# Redesigning a nanobody against a DUF5817 protein

The target is a DUF5817 domain-containing protein from a Thermoplasmatota archaeon.

Target sequence: MKQHKKYAVIVCNTCKQPKITETKQKTTKCMRCGKTLQLSKTSFVYETNTLSEAQQVIGQINASKDDHLDEFKTFLKKSR

Starting nanobody, numbered sequentially rather than by an antibody scheme: QVQLQESGGGLVQAGGSLRLSCAASGRTSILLVMGWFRQAPGKEREFVATVKLIGGSTVYADFVKGRFTLSRDNAKNMVYLQMNSLKPEDTAVYYCGASITGTDPSNEERFDYWGQGTQVTVSS

Predicted starting complex, target first:
Amino acid sequence: MKQHKKYAVIVCNTCKQPKITETKQKTTKCMRCGKTLQLSKTSFVYETNTLSEAQQVIGQINASKDDHLDEFKTFLKKSR
Amino acid sequence: QVQLQESGGGLVQAGGSLRLSCAASGRTSILLVMGWFRQAPGKEREFVATVKLIGGSTVYADFVKGRFTLSRDNAKNMVYLQMNSLKPEDTAVYYCGASITGTDPSNEERFDYWGQGTQVTVSS
Repeated sequence: MKQHKKYAVIVCNTCKQPKITETKQKTTKCMRCGKTLQLSKTSFVYETNTLSEAQQVIGQINASKDDHLDEFKTFLKKSR
Repeated sequence: QVQLQESGGGLVQAGGSLRLSCAASGRTSILLVMGWFRQAPGKEREFVATVKLIGGSTVYADFVKGRFTLSRDNAKNMVYLQMNSLKPEDTAVYYCGASITGTDPSNEERFDYWGQGTQVTVSS
């Protein structure tokens, strides 16, 4: 079944910051480092129709960042 | 750095019920999805049910047909699978799985951590 979720959480490849994007966009800009990210080339960490859920995921990732960096690196390699 | 421990398996008569539990320990704050898969002898591991730990949405395999209910207790890092109306074909080792991502939650390949499994045997 195809997932048609309104929001995704992605991670910038350069600065490793998580951000929320609407999945209808083709690109989004990382405000930390200024890079333009192509959604078709970016790995999604999470998908949801609920903005508040995406915001909570961002908060949890940021609170745990030092604890799971290696897992995110492995995930990014697998999901390219 | 995440450990999963299943419990609650056993032998039960057809039509009976069991409640499986999965306790997560370690760096559990990185987990976004938890759930259950099962494997019968000589068969591939198959999806049973998963829940997103934020938001609480669940996905069930078609064969469940309302017989199983997945629930969670985030304060205790526990998920539970209430299995009712059990049939002999439900006999399998049930595995708890956990994922650091929240995409495609029925896909076994998205799961990063696994428990050792708990045997469920349903006699006719």

Every structure and binding outcome here is a prediction, with nothing measured in the lab.

1. What does Thr103Ser + Tyr113Trp do to the starting design, our first reference? Computed binding goes down. In the binder's CDR3 loop, Ser103 gains a hydrogen bond to the backbone of target Phe44 but gives up threonine's contact with target Tyr46. Trp113 rests against target Glu71 without the hydrogen bond that tyrosine makes. Binder Leu31 and Ile54 also lose touch with target Gln60, so the cost could have several sources.

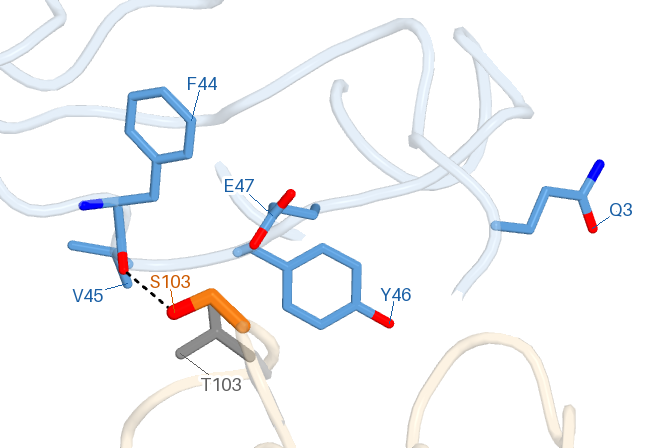
Thr103Ser beside target Phe44, Tyr46 and Glu47, with the old side chain in gray, the new one in orange and target residues in blue. These views use one predicted model apiece and draw its polar contacts as dashes; the discussion ignores those that don't recur across predictions.

2. How does Leu31Phe + Gly55Asn fare? It lowers computed binding. Binder position 31, in CDR1, bonds to target Gln60 through its backbone with either side chain, and position 55, in CDR2, only grazes target Glu53 before and after. The changes are nearby: binder Lys52 gains a salt bridge to Glu53 but loses its hydrogen bond to the backbone of target Glu47, while binder Ile54 leaves target Val57. That may be a poor trade.

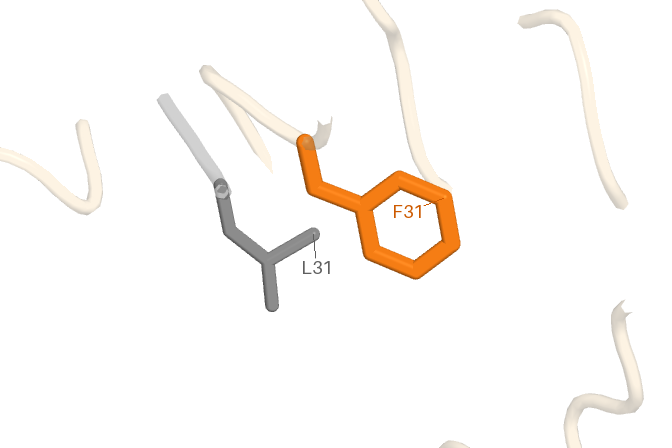
Leu31Phe, with no target residue near enough to be drawn.

3. What happens with Thr103Ala + Tyr113Ile? Computed binding goes down. Binder Ala103 keeps threonine's contacts with target Phe44, Tyr46 and Glu47, whereas Ile113 loses the hydrogen bond to target Glu71 and finds no lasting partner. Binder Arg27 picks up a salt bridge to that glutamate, apparently without making up the difference.

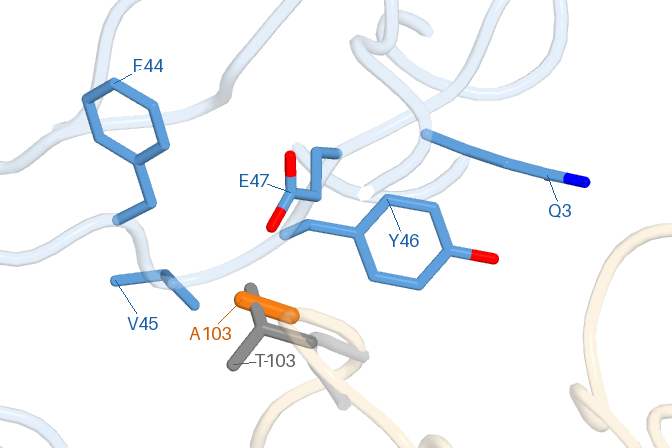
Thr103Ala alongside target Phe44, Val45, Tyr46 and Glu47.

4. Does Leu32Phe + Ile54Met make a difference? Computed binding stays about level, and the reference stands. Binder Phe32 keeps leucine's contacts with target Tyr46 and Val57 and extends to Gln60, Ile61 and Phe72. Met54 still lies against target Gln56, Val57 and Gln60, but its backbone no longer bonds to Tyr46, nor does that of binder Leu31 to Gln60. Extra packing and lost hydrogen bonds may cancel.

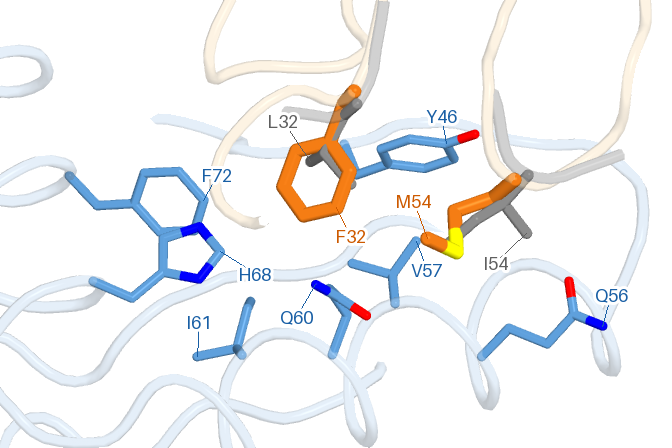
Leu32Phe + Ile54Met among target Tyr46, Gln56, Val57, Gln60, Ile61 and Phe72.

5. Where does Ser29Asn + Ile54Thr lead? Computed binding falls sharply. In the reference, binder Ser29 hydrogen-bonds to target Gln60 and Ser64, while Ile54 covers the target helix at Gln56, Val57 and Gln60. Threonine offers that helix less nonpolar surface, but the variant cannot be placed reliably on the target, so there are no new contacts to test the idea.

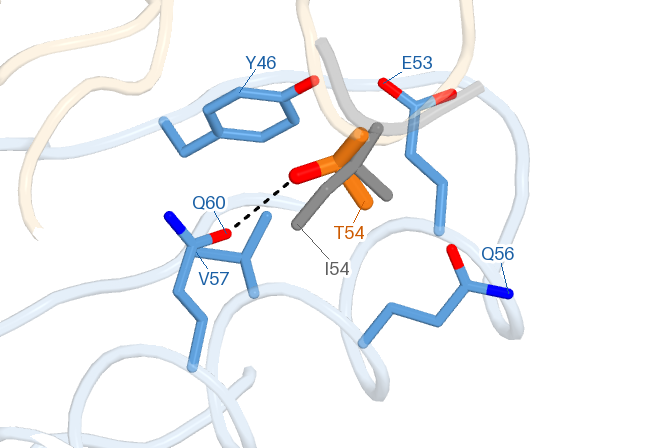
Ile54Thr near target Tyr46, Gln56, Val57 and Gln60.

6. What about Ser29Gly + Gly102Met? Computed binding goes far down, and no dependable binding arrangement emerges. Binder Gly102 normally pairs backbone to backbone with Val45 in a target strand, a close approach that may leave little room for methionine. Gly29 meanwhile removes a hydroxyl and could loosen CDR1. Either swap, or both, could be responsible.

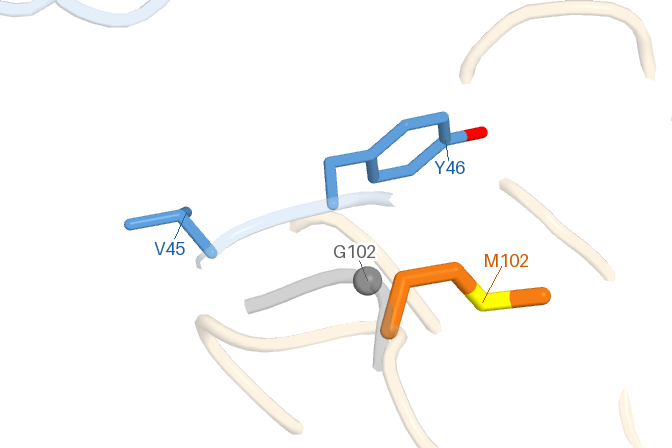
Gly102Met next to target Val45 and Tyr46.

7. How does the design respond to Thr103Tyr + Pro105Thr? Computed binding is essentially unchanged, and neither swap is kept. Binder Tyr103 touches target Phe44 and Glu47, though no longer Tyr46, and position 105 has no persistent contact as either proline or threonine. There seems to be room for a large ring at 103, with no evident reward.

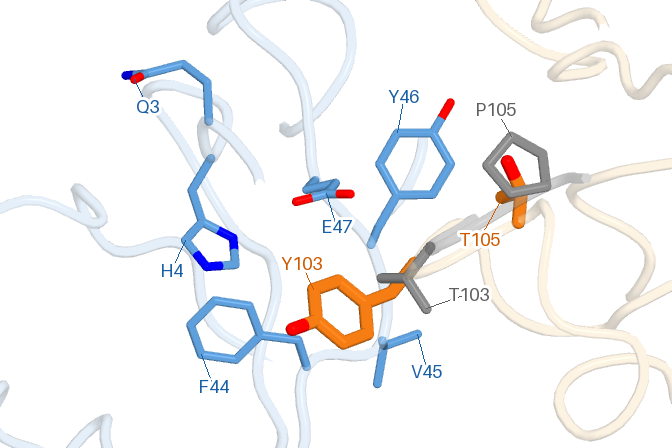
Thr103Tyr + Pro105Thr with target Gln3, His4 and Phe44 through Glu47.

8. What comes of Arg27Glu + Lys52Ser? Computed binding drops steeply, leaving the nanobody's placement uncertain. In the reference, binder Arg27 lies against target Asp67, and Lys52 runs along target Tyr46 to bond with the backbone of Glu47. Glutamate may be repelled by Asp67, and serine is probably too short for lysine's job. Both swaps remove positive charge near acidic parts of the target.

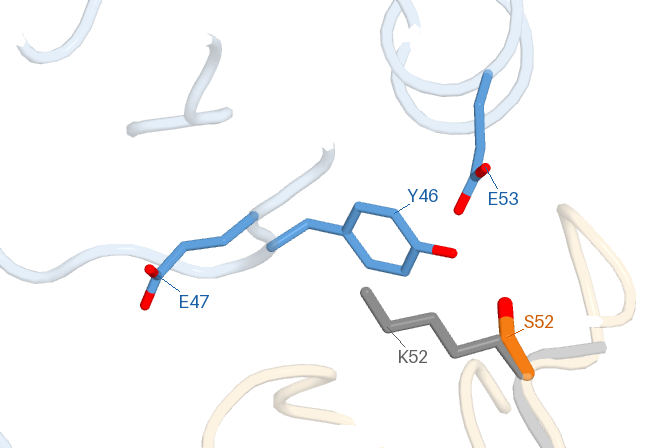
Lys52Ser, overlaid on the reference pose, with target Tyr46, Glu47 and Glu53.

9. And Ser29Ala + Ile54Leu? Computed binding goes down a long way, with no trustworthy pose to inspect. Alanine lacks the hydroxyl that binder Ser29 can offer target Ser64, and leucine branches differently from Ile54, which could alter its fit against the target helix. Steps 5 and 6 also replace Ser29, which casts suspicion on that position, but each includes a second swap.

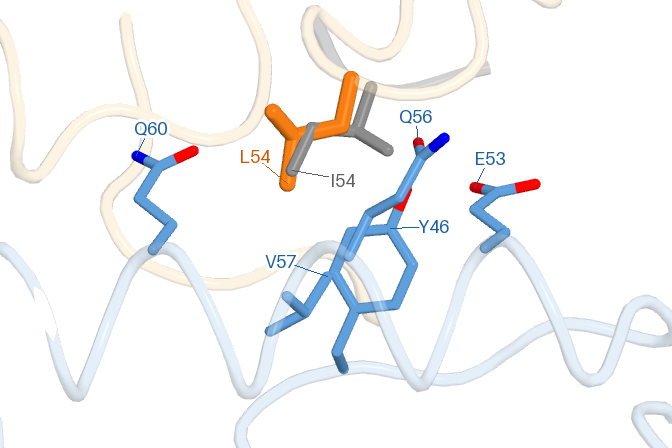
Ile54Leu facing target Tyr46, Glu53, Gln56, Val57 and Gln60.

10. What is the effect of Lys52Arg + Asp112Ala? Computed binding goes up, and this design becomes the reference. Binder Arg52 keeps lysine's contacts and adds a hydrogen bond to target Tyr46 and a salt bridge to Glu53, despite sitting near the target's positive Lys5. Arginine's broad, charged tip is well suited to serving several partners. Ala112 meets target Phe75, where aspartate has no stable contact. Binder Ile100 also gains a backbone hydrogen bond to target His68, and binder Thr101 shifts from target Val45 to Phe72. The credit cannot be divided between the swaps.

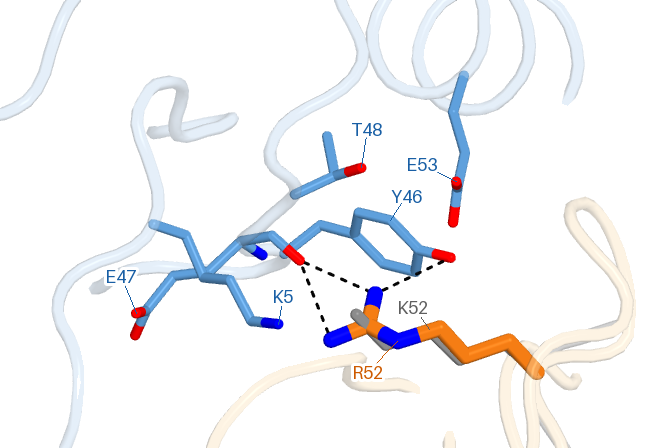
Lys52Arg amid target Lys5, Tyr46, Glu47, Thr48 and Glu53.

11. How does Ile30His + Thr101Asn compare with the new reference? Computed binding is far lower. Binder His30 adds a hydrogen bond to target Glu71 but leaves Asp67, while Asn101 abandons target Phe72 for Val45 and a bond to the Phe44 backbone. Backbone hydrogen bonds vanish between binder Ile100 and target His68, and between binder Gly102 and target Glu47. The new polar contacts may come at the expense of how CDR3 sits.

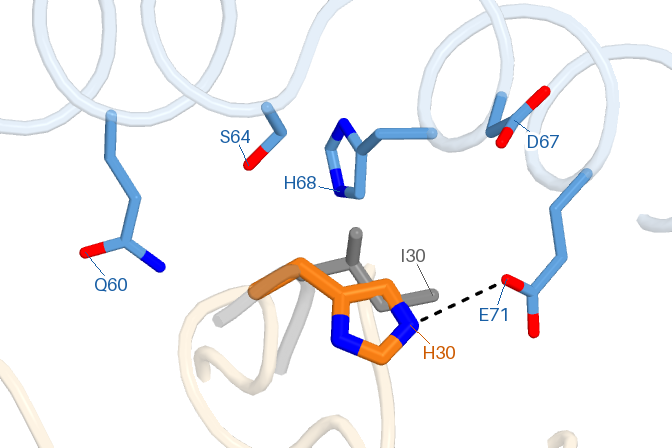
Ile30His close to target Asp67, His68 and Glu71.

12. What does Leu31Phe + Gly55Asn, the pair from step 2, do on this reference? Computed binding rises, and both swaps carry forward into a new reference. Binder Phe31 keeps the backbone bond to target Gln60. Asn55 now hydrogen-bonds to target Glu53, which glycine only brushes, and binder Ile54 trades target Val57 for Glu53. Unlike lysine in step 2, binder Arg52 holds target Glu47 and Glu53 together, which may explain why identical swaps give the opposite result.

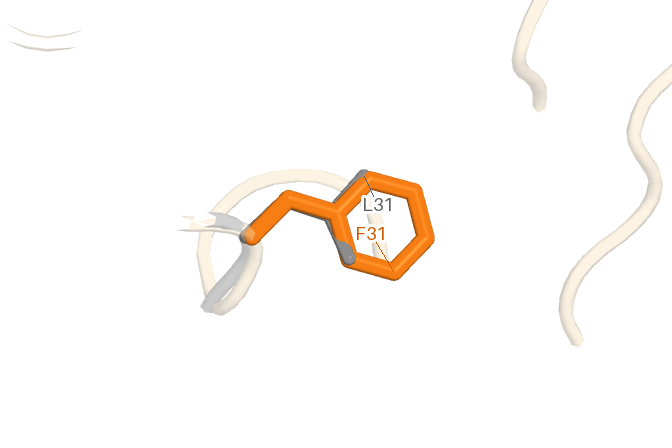
The Leu31Phe swap, with no target residue within drawing distance.

13. What follows from Asp104Lys + Arg110Trp? Computed binding goes down sharply. Binder Trp110 settles against target Phe75 and Leu76, where arginine only skims Phe75, but binder Thr101 loses its own contact with that ring. Lys104 replaces an aspartate that has no regular target partner and puts positive charge near target Lys2. Repulsion and competition for Phe75 are both plausible causes.

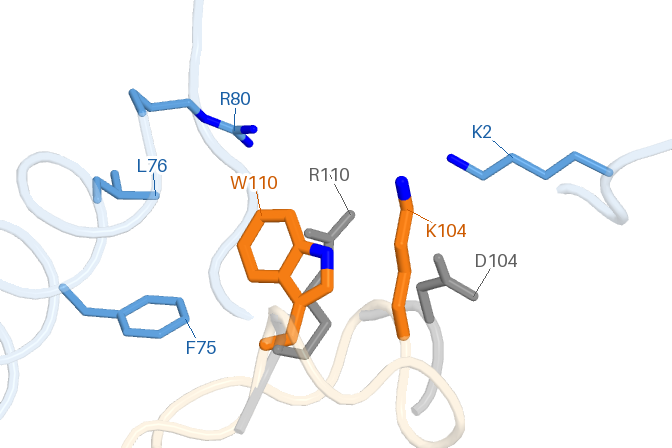
Asp104Lys + Arg110Trp with target Lys2, Phe75, Leu76 and Arg80.

14. How does Arg52Phe + Gly102Ile turn out? Computed binding plunges, and the complex has no reliable predicted arrangement. Phenylalanine cannot reproduce the polar bonds from binder Arg52 to target Tyr46, Glu47 and Glu53. Isoleucine may crowd the backbone pairing of binder Gly102 with target Val45 and Glu47, echoing the methionine in step 6.

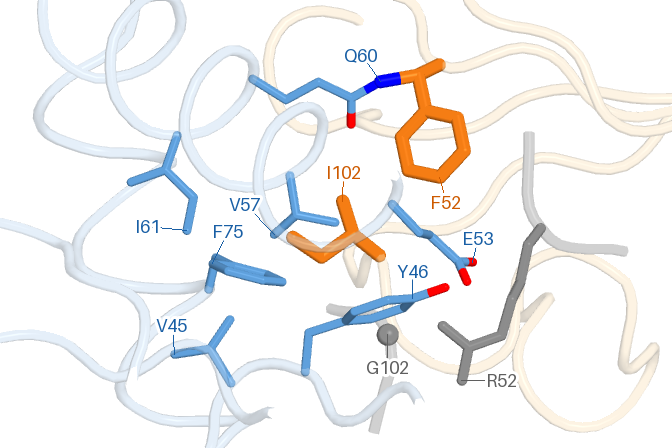
Arg52Phe + Gly102Ile with target residues including Val45, Tyr46, Glu53 and Phe75.

15. Does Glu109Asp + Tyr113Lys change the picture? Computed binding goes down. Binder position 109 stays on the fringe, faintly touching target Phe75 and no longer Ser79. Lysine might seem a natural partner for target Glu71, yet Lys113 forms no lasting contact to replace tyrosine's hydrogen bond. Binder Thr101 also slips off Phe75, as in step 13, which may contribute.

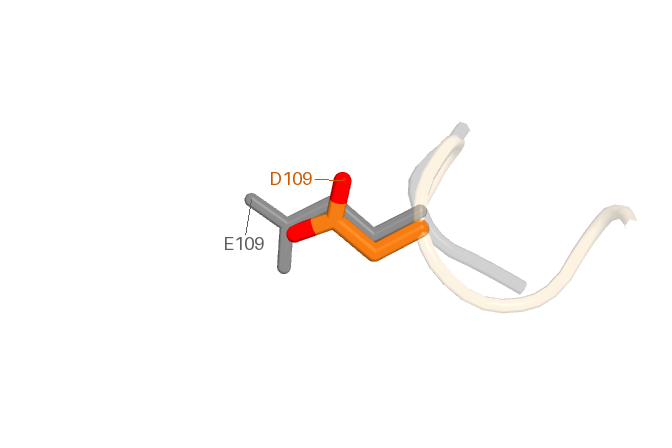
Glu109Asp, with no target residue close enough to appear.

16. What does Ile30Val + Arg52Asn bring? A drop in computed binding. Binder Val30 still reaches target His68 but not Glu71. Asn52 preserves the interactions with target Tyr46 while losing those with Glu47 and Glu53. Binder Ile54 and Asn55 gain some packing, but Phe31, Ile100 and Thr101 lose their links to target Gln60, His68 and Phe72, respectively. The shorter side chains seem to unsettle contacts well beyond their own.

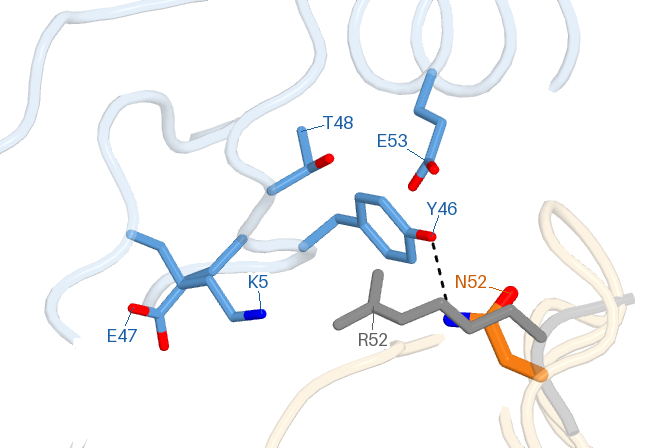
Arg52Asn beside target Lys5, Tyr46, Glu47 and Glu53.

17. Where does Ser29Gly + Glu109Ile leave the design? Computed binding goes down. Binder Gly29 retains the backbone bond to target Gln60, which is all serine contributes directly in this reference, and Ile109 exchanges glancing contacts with target Phe75 and Ser79 for packing against Arg80. Binder Gly102 loses its backbone bond to target Glu47, a possible cause, though the contacts at the swapped positions do not explain the decline.

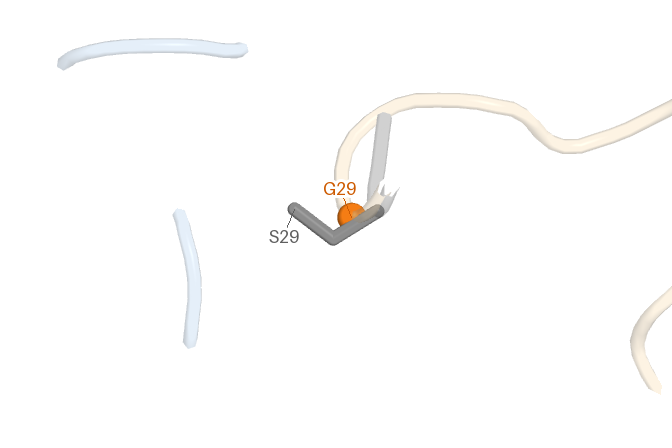
Ser29Gly, without any target residue near enough to draw.

18. What happens with Ala112Ile + Tyr113Glu? Computed binding holds about steady, so the reference stays. Binder Ile112 sits against target Phe75, which alanine only grazes in this reference, while Glu113 gives up the hydrogen bond to target Glu71 and makes no stable contact. Better nonpolar packing may offset that loss, or the bond may matter less than steps 1, 3 and 15 suggest.

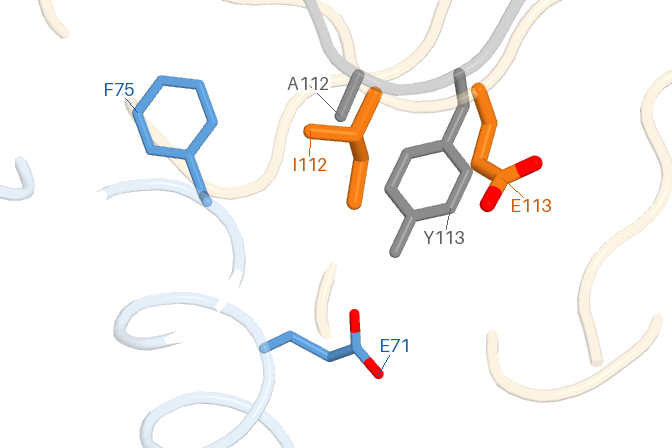
Ala112Ile + Tyr113Glu next to target Glu71 and Phe75.

The best design is the one from step 12, which carries Leu31Phe + Lys52Arg + Gly55Asn + Asp112Ala. Its computed binding is far above that of the start, and its interface is predicted with confidence.

Final sequence: QVQLQESGGGLVQAGGSLRLSCAASGRTSIFLVMGWFRQAPGKEREFVATVRLINGSTVYADFVKGRFTLSRDNAKNMVYLQMNSLKPEDTAVYYCGASITGTDPSNEERFAYWGQGTQVTVSS

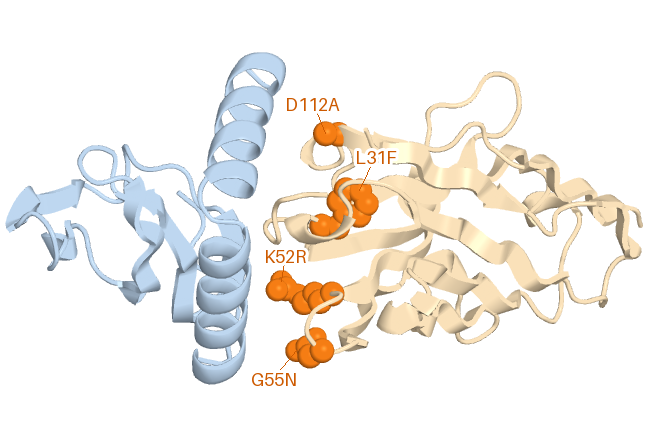
The whole final complex, with the target in pale blue, the binder in pale orange and side chains that differ from the start as orange spheres.

So what does this target want from a binder? In CDR2, the predictions favor a long, positive side chain at 52, with arginine linking target Tyr46, Glu47 and Glu53. Asparagine at binder position 55 adds a hydrogen bond to Glu53, although it and Phe31 improve computed binding only once Arg52 and Ala112 are present. Binder position 54 suits isoleucine against the target helix, with methionine tolerated alongside Phe32.

In CDR3, the favored pattern is glycine at 102, pairing with the backbone of target Val45 and Glu47. Binder Ile100 and Thr101 supply nonpolar surface for the target's Phe72 and Phe75 patch, and a nonpolar residue at 112 appears to suit it too. Binder Thr103 lies along target Phe44, Tyr46 and Glu47, while Tyr113 offers target Glu71 a hydrogen bond that may be replaceable. In CDR1, the best design has Arg27 bridging to target Glu71, the backbones of 29 and 31 bonding to target Gln60, and hydrophobic side chains at 30 and 32.

The predictions argue against bulk at binder position 102, short or uncharged residues at 52, replacing Ser29, and putting like charges near target Lys2 or Asp67. They also disfavor gaining side-chain contacts at the cost of CDR3's backbone hydrogen bonds. Because every swap comes with a partner, each of these preferences remains an inference.